The target is ribosome-binding factor A from a Cloacimonadota bacterium, and the binder is a nanobody.

Target sequence: MSSIRIMRLQKELGRLFNAVINNKIRDPRLQWISFSAIKLSSDMQYAKVYFTFMNEKETPESLTKLLTRSSGVFKKEIATAKMMRIIPELTFIYDSVEEEAGKLDKIFAKIEKEKKDY

Starting nanobody: QVQLVESGGGLVQPGGSLRLSCVASGFTSSNAPVNWFRQAPGKEREFVAGVNNRGTSTYYADSVKGRFTVSRDDAKNTVYLQMNSLKPEDTGVYYCKRLDLESGYYLWGQGTQVTVSS

Backbone model:
Amino acid sequence: MSSIRIMRLQKELGRLFNAVINNKIRDPRLQWISFSAIKLSSDMQYAKVYFTFMNEKETPESLTKLLTRSSGVFKKEIATAKMMRIIPELTFIYDSVEEEAGKLDKIFAKIEKEKKDY
Amino acid sequence: QVQLVESGGGLVQPGGSLRLSCVASGFTSSNAPVNWFRQAPGKEREFVAGVNNRGTSTYYADSVKGRFTVSRDDAKNTVYLQMNSLKPEDTGVYYCKRLDLESGYYLWGQGTQVTVSS
């Protein structure tokens, strides 16, 4: 499969998974999740499913466990949509990019304050 | 291309009300959680309120519970923050934040100023 077709499939899976979270999952703790990226292995047997969440009362560890227990719902929706011949195994991974960016912002703000203090 | 724009801020007396709008433009899909944050001068940005991807669940910082209401109108790609019984400590720049599903990064608006003073 060409790289363009793999990238398109990854984007389509992302849209499907975000729709599944919106429409098929009733656990309120999961209704704050957005899937930021899906990365398929070259043989398409494995998928890394990156997620973020905006409910600060949850932890990445607890949400990863809940998502993993819900893998069957996502796999069923892939099969129903006939998107893939082989249904991949899913690994849910917390996307910490925003948290890391926030740490850098605090470092830069401290540096700028020190420069302005005289 | 993709952006969040806050509006509706202004100067109001204690006990007054304002309604903020967060309009998302350039998005091809709009179903993601949205959080409101605020920042007073010399303070860190703090969470205010959030609404999930479906608009069925909300949560609030303790300091605003019972006074602020967050809601969404997905047909207009807009999230609202209704602020009632405003206090001087609510003064600050209000930002909305959501994931851009295409880029995989969180977006922040440029903010709208809210000033509560007698």

Everything below is computed, not measured: the structures of the complexes are predicted, and each effect is judged from the predicted binding interface. Residues are numbered sequentially along each chain as shown, not by an antibody scheme.

Problem: The starting nanobody is the first incumbent, the best design so far, and a variant replaces it only by doing better. Take the substitution N52V in CDR2, which trades a polar amide for a hydrocarbon side chain of modest size. What happens to predicted binding?

Solution: Predicted binding is greatly reduced, and the incumbent stays. In the incumbent, the binder's N52 hydrogen-bonds to the target's Q31 and rests against Q31 and W32. The model cannot place V52 with confidence. A likely reason is that valine's side chain cannot hydrogen-bond, so the polar Q31 loses its partner.

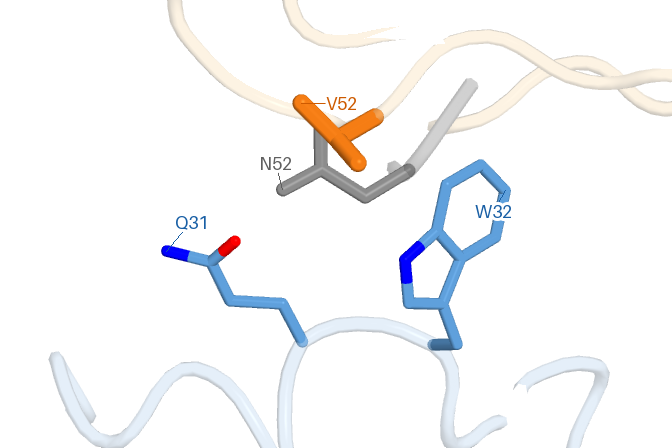
Close-up of N52V near target residues Q31 and W32, with the old side chain in gray, the new one in orange and the target in blue. Dashes in these pictures mark polar contacts in a single prediction; only those that persist from model to model count as bonds in the text.

Problem: The next variant joins two substitutions, S57V in CDR2 and L101D in CDR3. The first swaps a small polar residue for a nonpolar one; the second swaps a nonpolar residue for a negatively charged one. Does the pair help?

Solution: The pair is disfavored by the calculation, by a clear margin, so the incumbent is kept. Before the change, S57 only grazes the target's W32, while L101 packs against the target's N18. Afterwards neither new residue has a dependable position. Losing the greasy surface of L101 may matter more than losing a glancing touch, but the pair cannot show which substitution is responsible.

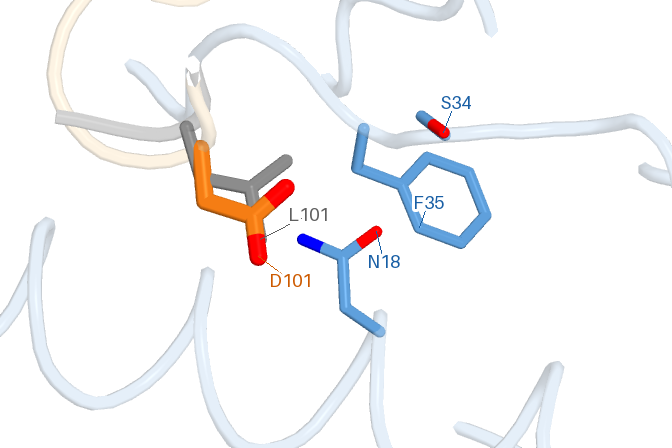
Close-up of L101D, laid onto the earlier design's pose, near target residues N18, S34 and F35.

Problem: Position 101 in CDR3 comes up again, this time alone, as L101F. Both side chains are nonpolar, but phenylalanine is larger and aromatic. Which does the model prefer?

Solution: Phenylalanine, strongly: L101F is predicted to stabilize the complex by a large margin and becomes the new incumbent. F101 packs on the target's N18, just as L101 did. Elsewhere, the binder's R54 gains packing on the target's Q31, while Y59 gives up its packing on W32 and N55. This exchange does not account for so large a gain; the broader aromatic surface of F101 is a plausible contributor.

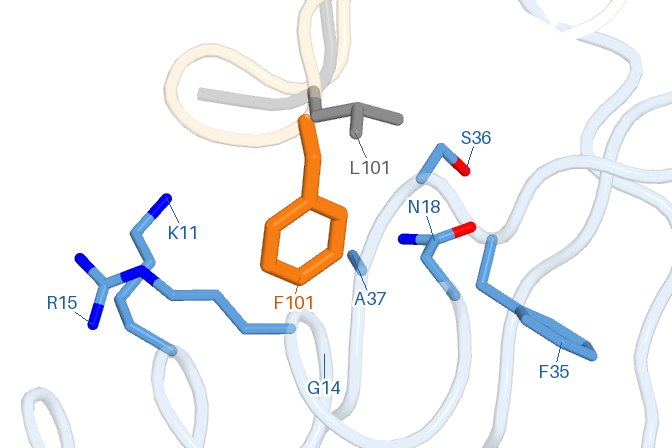
Close-up of L101F near target residues K11, G14, R15, N18, F35, S36 and A37.

Problem: Now combine N31Y in CDR1 with Y106V in CDR3. One position gains an aromatic ring and the other loses one. Where does the balance fall?

Solution: Far on the wrong side, by the model: this variant is much less likely to bind, and the incumbent remains. Position 31 keeps its backbone hydrogen bond to the target's N22. Y106, however, had hydrogen-bonded to the target's T52 and packed on T52, M54 and E98, and V106 keeps only the packing on E98. Valine has neither the ring nor the hydroxyl, which fits the loss, though N31Y may share the blame.

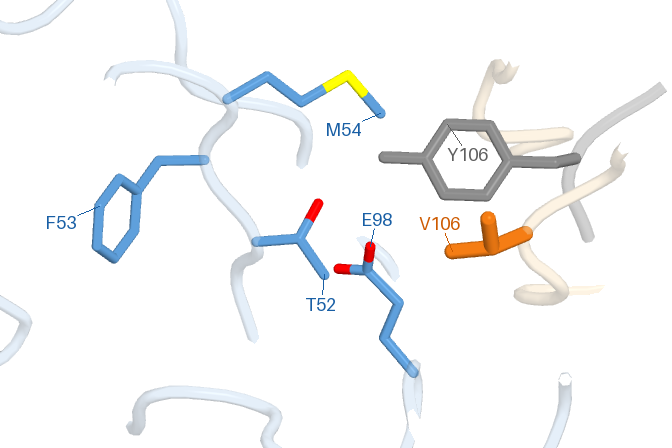
Close-up of Y106V near target residues T52, F53, M54 and E98.

Problem: E102Y, in CDR3, replaces a negatively charged side chain with a large, neutral aromatic one. Is the added bulk worth the lost charge?

Solution: Predicted binding is reduced, plainly though not drastically, and the incumbent holds. E102 makes two contacts with the target: its backbone hydrogen-bonds to K11, and its side chain forms a salt bridge with R15. Y102 retains the first and loses the second. The likely reason is simple: tyrosine carries no negative charge to pair with the positive R15.

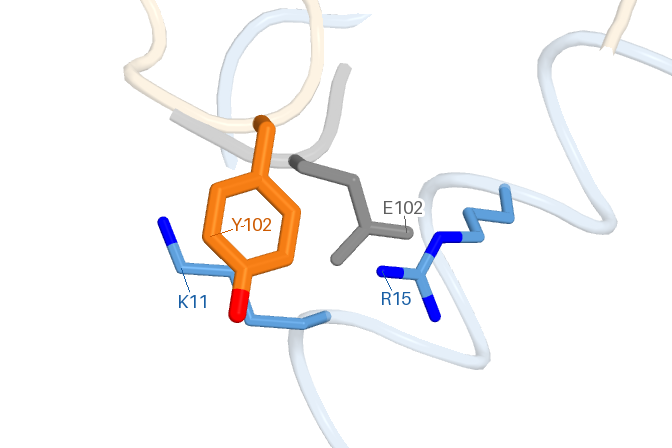
Close-up of E102Y near target residues K11 and R15.

Problem: Two polar residues give way to nonpolar ones in the next variant: N35M in CDR1 and T58I in CDR2. Does a greasier binder surface pay off here?

Solution: No; the double substitution is predicted to destabilize the complex severely, and the incumbent stands. The nanobody shifts on the target. N35 had packed on the target's M54, whereas M35 packs on W32 instead. Position 58, which had only a marginal touch on W32, settles into no lasting contact. The shift also costs N52 its hydrogen bond to Q31 and N31 its backbone bond to N22. The two substitutions cannot be separated, but lost polar contacts may be part of the cause.

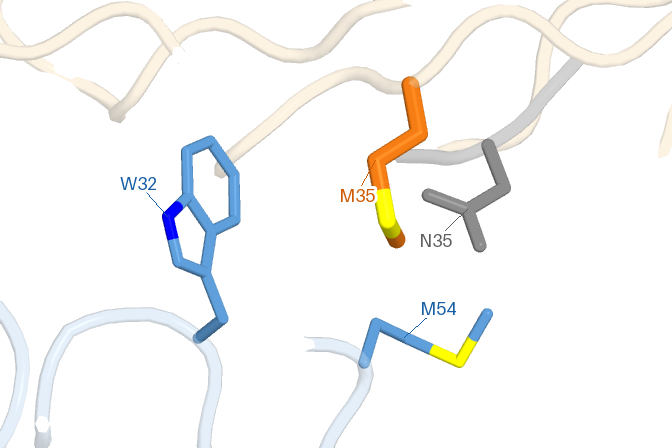
Close-up of N35M near target residues W32 and M54.

Problem: A32L, in CDR1, enlarges a small nonpolar side chain without changing its character. What does the extra size bring?

Solution: Contacts, but no benefit: predicted binding is reduced, and the incumbent is retained. A32 scarcely reaches the target's S34, while L32 packs on both N18 and S34. The listed contacts do not explain the decline, since the only one lost is between two of the binder's own residues, Y59 and K57. The lesson is that more touching does not guarantee a better prediction.

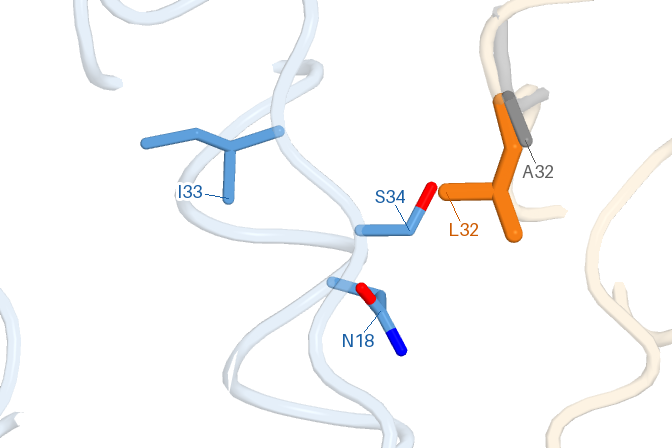
Close-up of A32L near target residues N18, I33 and S34.

Problem: In CDR3, F101Y and E102G arrive together. The first adds a hydroxyl to an aromatic ring; the second removes a charged side chain altogether. How does the variant fare?

Solution: Very poorly, by the calculation, which strongly disfavors it; the incumbent is unchanged. F101 had packed on the target's N18, and E102 had paired with R15 by charge and with K11 through its backbone. The model is confident of neither replacement's position. Glycine cannot form the salt bridge, which is one probable cost, but what F101Y would do alone remains unknown.

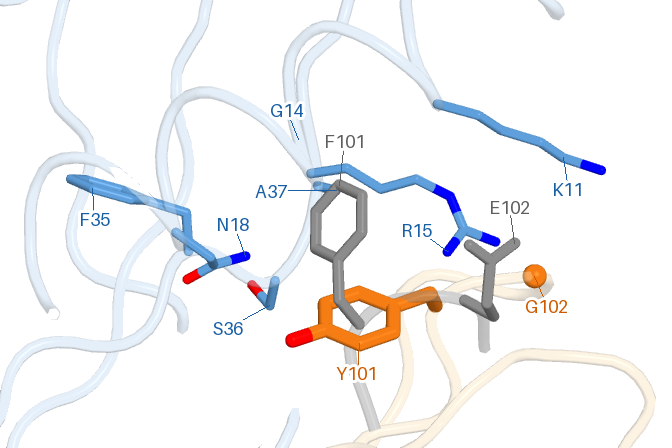
Close-up of F101Y and E102G near target residues K11, G14, R15, N18, F35, S36 and A37.

Problem: G104Y puts a bulky aromatic side chain in CDR3 where there was none. Can the interface make use of it?

Solution: Apparently not, as the variant is far less likely to bind, by the model, and the incumbent keeps its place. G104 comes only just within reach of the target's S36, so little contact is given up directly. Y104 has no reliably predicted position. An inference that fits is size: the loop may have no room for a large side chain here.

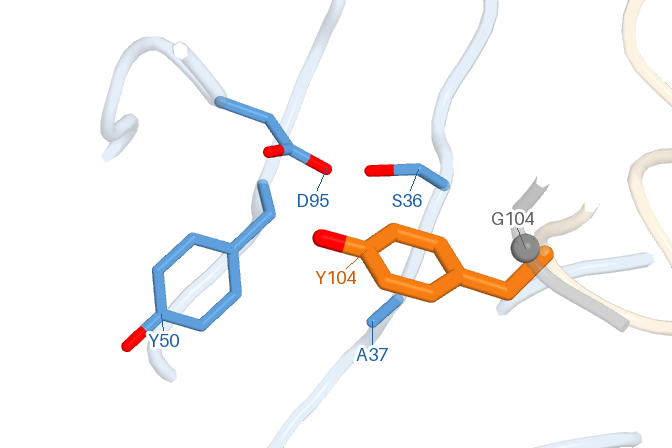
Close-up of G104Y, laid onto the earlier design's pose, near target residues S36, A37, Y50 and D95.

Problem: N52L in CDR2 is paired with E102D in CDR3. Leucine is nonpolar where asparagine is polar; aspartate keeps glutamate's charge on a shorter side chain. What does the model make of them?

Solution: The complex is predicted to be strongly destabilized, and the incumbent survives. N52 had hydrogen-bonded to the target's Q31 and packed on Q31 and W32, while E102 had held R15 by charge and K11 by its backbone. Both new residues are left without a trustworthy placement. Leucine, like valine before it, cannot replace the amide's hydrogen bond. Whether the shorter acid also hurts is not resolved.

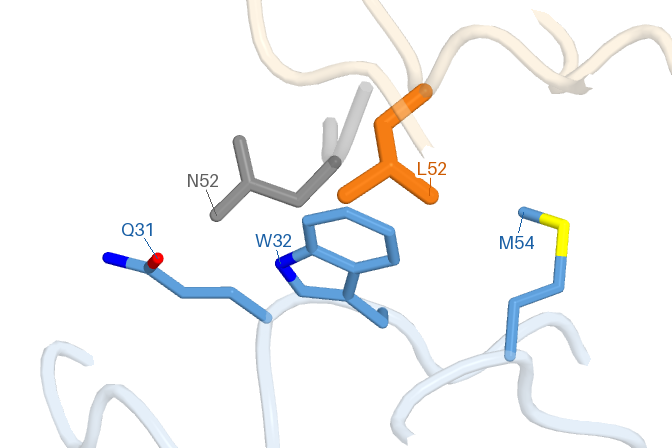
Close-up of N52L near target residues Q31, W32 and M54.

Problem: S30R adds a long, positively charged side chain in CDR1, while Y106F removes just a hydroxyl in CDR3. What is the combined effect?

Solution: A large reduction in predicted binding, so the incumbent remains. S30 had packed on the target's N22; Y106 had hydrogen-bonded to T52 and packed on T52, M54 and E98. The model gives no firm position for either new residue. Phenylalanine cannot make tyrosine's hydrogen bond, but the added arginine could be just as much at fault.

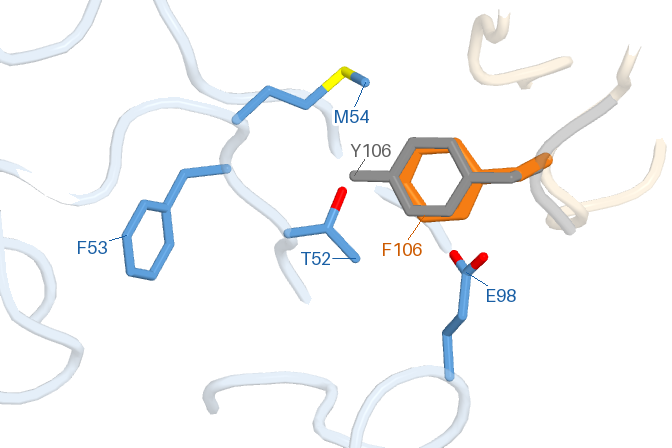
Close-up of Y106F, laid onto the earlier design's pose, near target residues T52, F53, M54 and E98.

Problem: Y106F returns with a different partner, R54Q in CDR2, which exchanges a positive charge for a neutral amide. Does the new company change the verdict?

Solution: The variant is still disfavored by the calculation, though less severely, and the incumbent stays. Q54 keeps a hydrogen bond to the backbone of the target's N22 and gains one to Q31, but it loses R54's bond to the backbone of I25 and its packing on Q31. F106 packs only on T52, without the former hydrogen bond or the contacts to M54 and E98. The missing hydroxyl is a reasonable suspect, not a proven one.

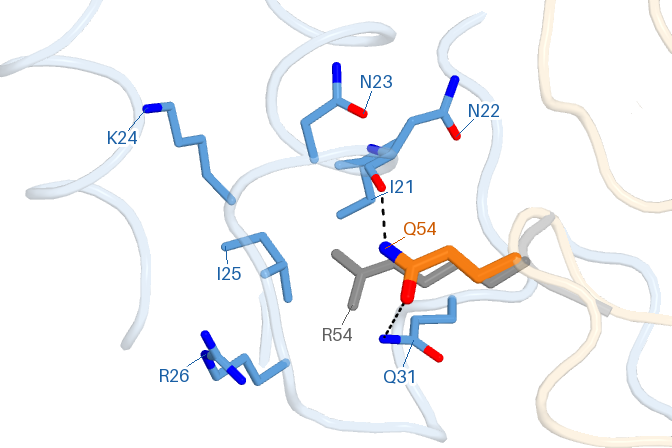
Close-up of R54Q near target residues I21, N22, N23, K24, I25, R26 and Q31.

Problem: CDR1 now takes two larger side chains at once, S30I and A32Y. One is nonpolar, the other aromatic with a hydroxyl. Is this an improvement?

Solution: Yes, predicted binding is improved, and this variant becomes the incumbent. S30 had packed on the target's N22; I30 packs on R15, N18 and A19. A32 had hardly met S34, whereas Y32 packs on N18 and S34. There are costs: N53 no longer packs on N22, and K97 loses its salt bridge with E98. The wider contact surface probably outweighs them, but the gain belongs to the pair, especially as A32L reached the same two target residues without success.

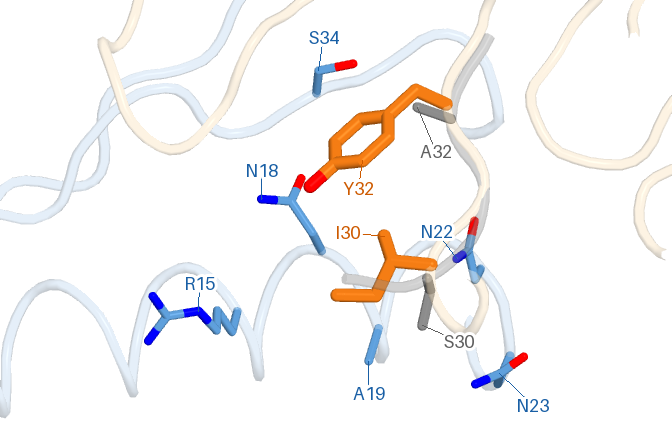
Close-up of S30I and A32Y near target residues R15, N18, A19, N22, N23 and S34.

Problem: F101N tests position 101 in CDR3 alone once more, with a small polar amide in place of the aromatic ring. Can polarity stand in for it?

Solution: It cannot, by the model: predicted binding drops sharply, and the incumbent holds. F101 had packed on the target's K11, G14, R15 and S36, with a backbone hydrogen bond to K11. N101 keeps no stable contact with the target, and the neighboring E102 loses its own backbone bond to K11. K97 regains its salt bridge with E98, yet that does not compensate. Asparagine probably offers too little nonpolar surface here.

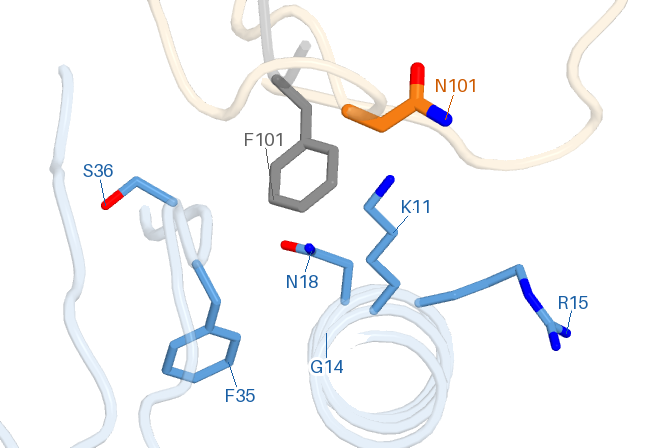
Close-up of F101N near target residues K11, G14, R15, N18, F35 and S36.

Problem: S57Y in CDR2 is joined with F101E in CDR3. An aromatic ring appears at one position as another gives way to a negative charge. With the positive K11 and R15 on the target, might the charge be welcome?

Solution: The calculation says no, emphatically, and the incumbent is kept. S57 had packed on the target's W32, and F101 had covered K11, G14, R15 and S36. Neither Y57 nor E101 is placed with confidence. Nearby positive charge evidently does not rescue the variant, perhaps because glutamate lacks the ring's nonpolar surface, though S57Y may also contribute.

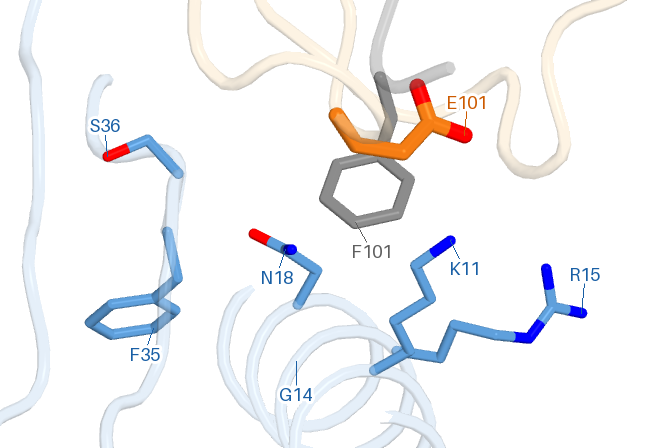
Close-up of F101E near target residues K11, G14, R15, N18, F35 and S36.

Problem: N31T in CDR1 comes with L99F in CDR3. The first exchanges one polar residue for another; the second turns a nonpolar side chain into a larger aromatic one. What is the result?

Solution: The pair is predicted to stabilize the complex, a clear gain, and it becomes the incumbent. Position 31 had bonded to the target's N22 through its backbone; T31 does so through its side chain. L99 had packed on S34, S36 and V97, while F99 packs on S34, F35, S36 and T52. K97 recovers its salt bridge with E98, and Y106 gains a hydrogen bond to the backbone of F53. The broader ring of F99 plausibly helps, but the credit is shared with N31T.

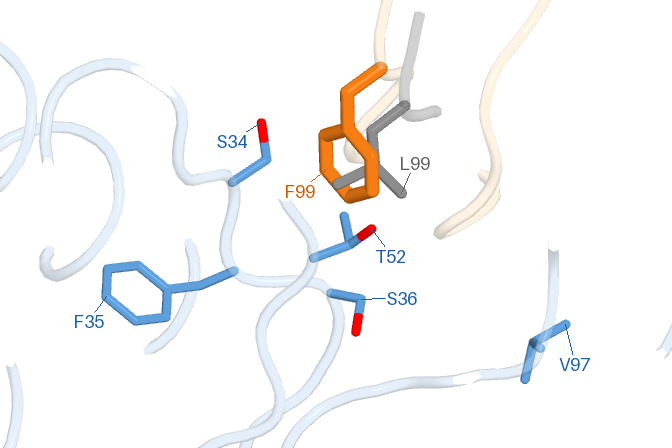
Close-up of L99F near target residues S34, F35, S36, T52 and V97.

This last incumbent is the overall best design, predicted to be far better than the starting nanobody. It carries S30I, N31T, A32Y, L99F and L101F.

Final nanobody: QVQLVESGGGLVQPGGSLRLSCVASGFTSITYPVNWFRQAPGKEREFVAGVNNRGTSTYYADSVKGRFTVSRDDAKNTVYLQMNSLKPEDTGVYYCKRFDFESGYYLWGQGTQVTVSS

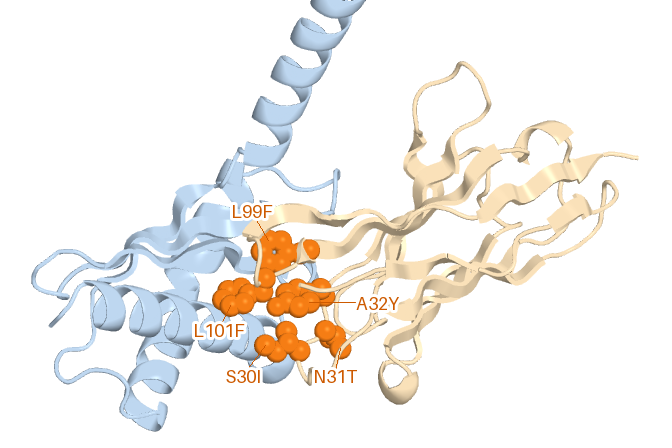
The whole final complex, with the target in pale blue, the binder in pale orange and the side chains that differ from the start as orange spheres.

What, then, does this target want from a binder? The predictions favor a CDR3 that lays aromatic surface on it. Position 101 is the clearest case: phenylalanine beats leucine, and asparagine fails on its own. Acidic residues there also fare badly, though only in company, and tyrosine was never tested alone. Phenylalanine at 99, over the target's S34, F35, S36 and T52, looks favorable too, with credit shared with T31.

Polar partners matter around that surface. The predictions favor an amide at 52 to meet the target's Q31, and valine alone is costly. They favor glutamate at 102, whose charge pairs with R15; tyrosine alone weakens the result, and aspartate remains unsettled. Tyrosine at 106 appears valuable for its ring and its hydrogen bonds to T52 and the backbone of F53, but each replacement came with another substitution.

In CDR1, isoleucine at 30 and tyrosine at 32 are favored as a pair over N18 and its neighbors, while leucine at 32 alone is not. At 35, asparagine is the safer choice, because the variant with methionine shifts the pose, though T58I came with it. Glycine at 104 is best left small.

What the predictions advise against is bulk at 104, lost nonpolar surface at 101, and greasy replacements for the polar side chain at 52. They also caution against counting contacts as proof of progress. Whether any of these nanobodies truly binds is still unknown.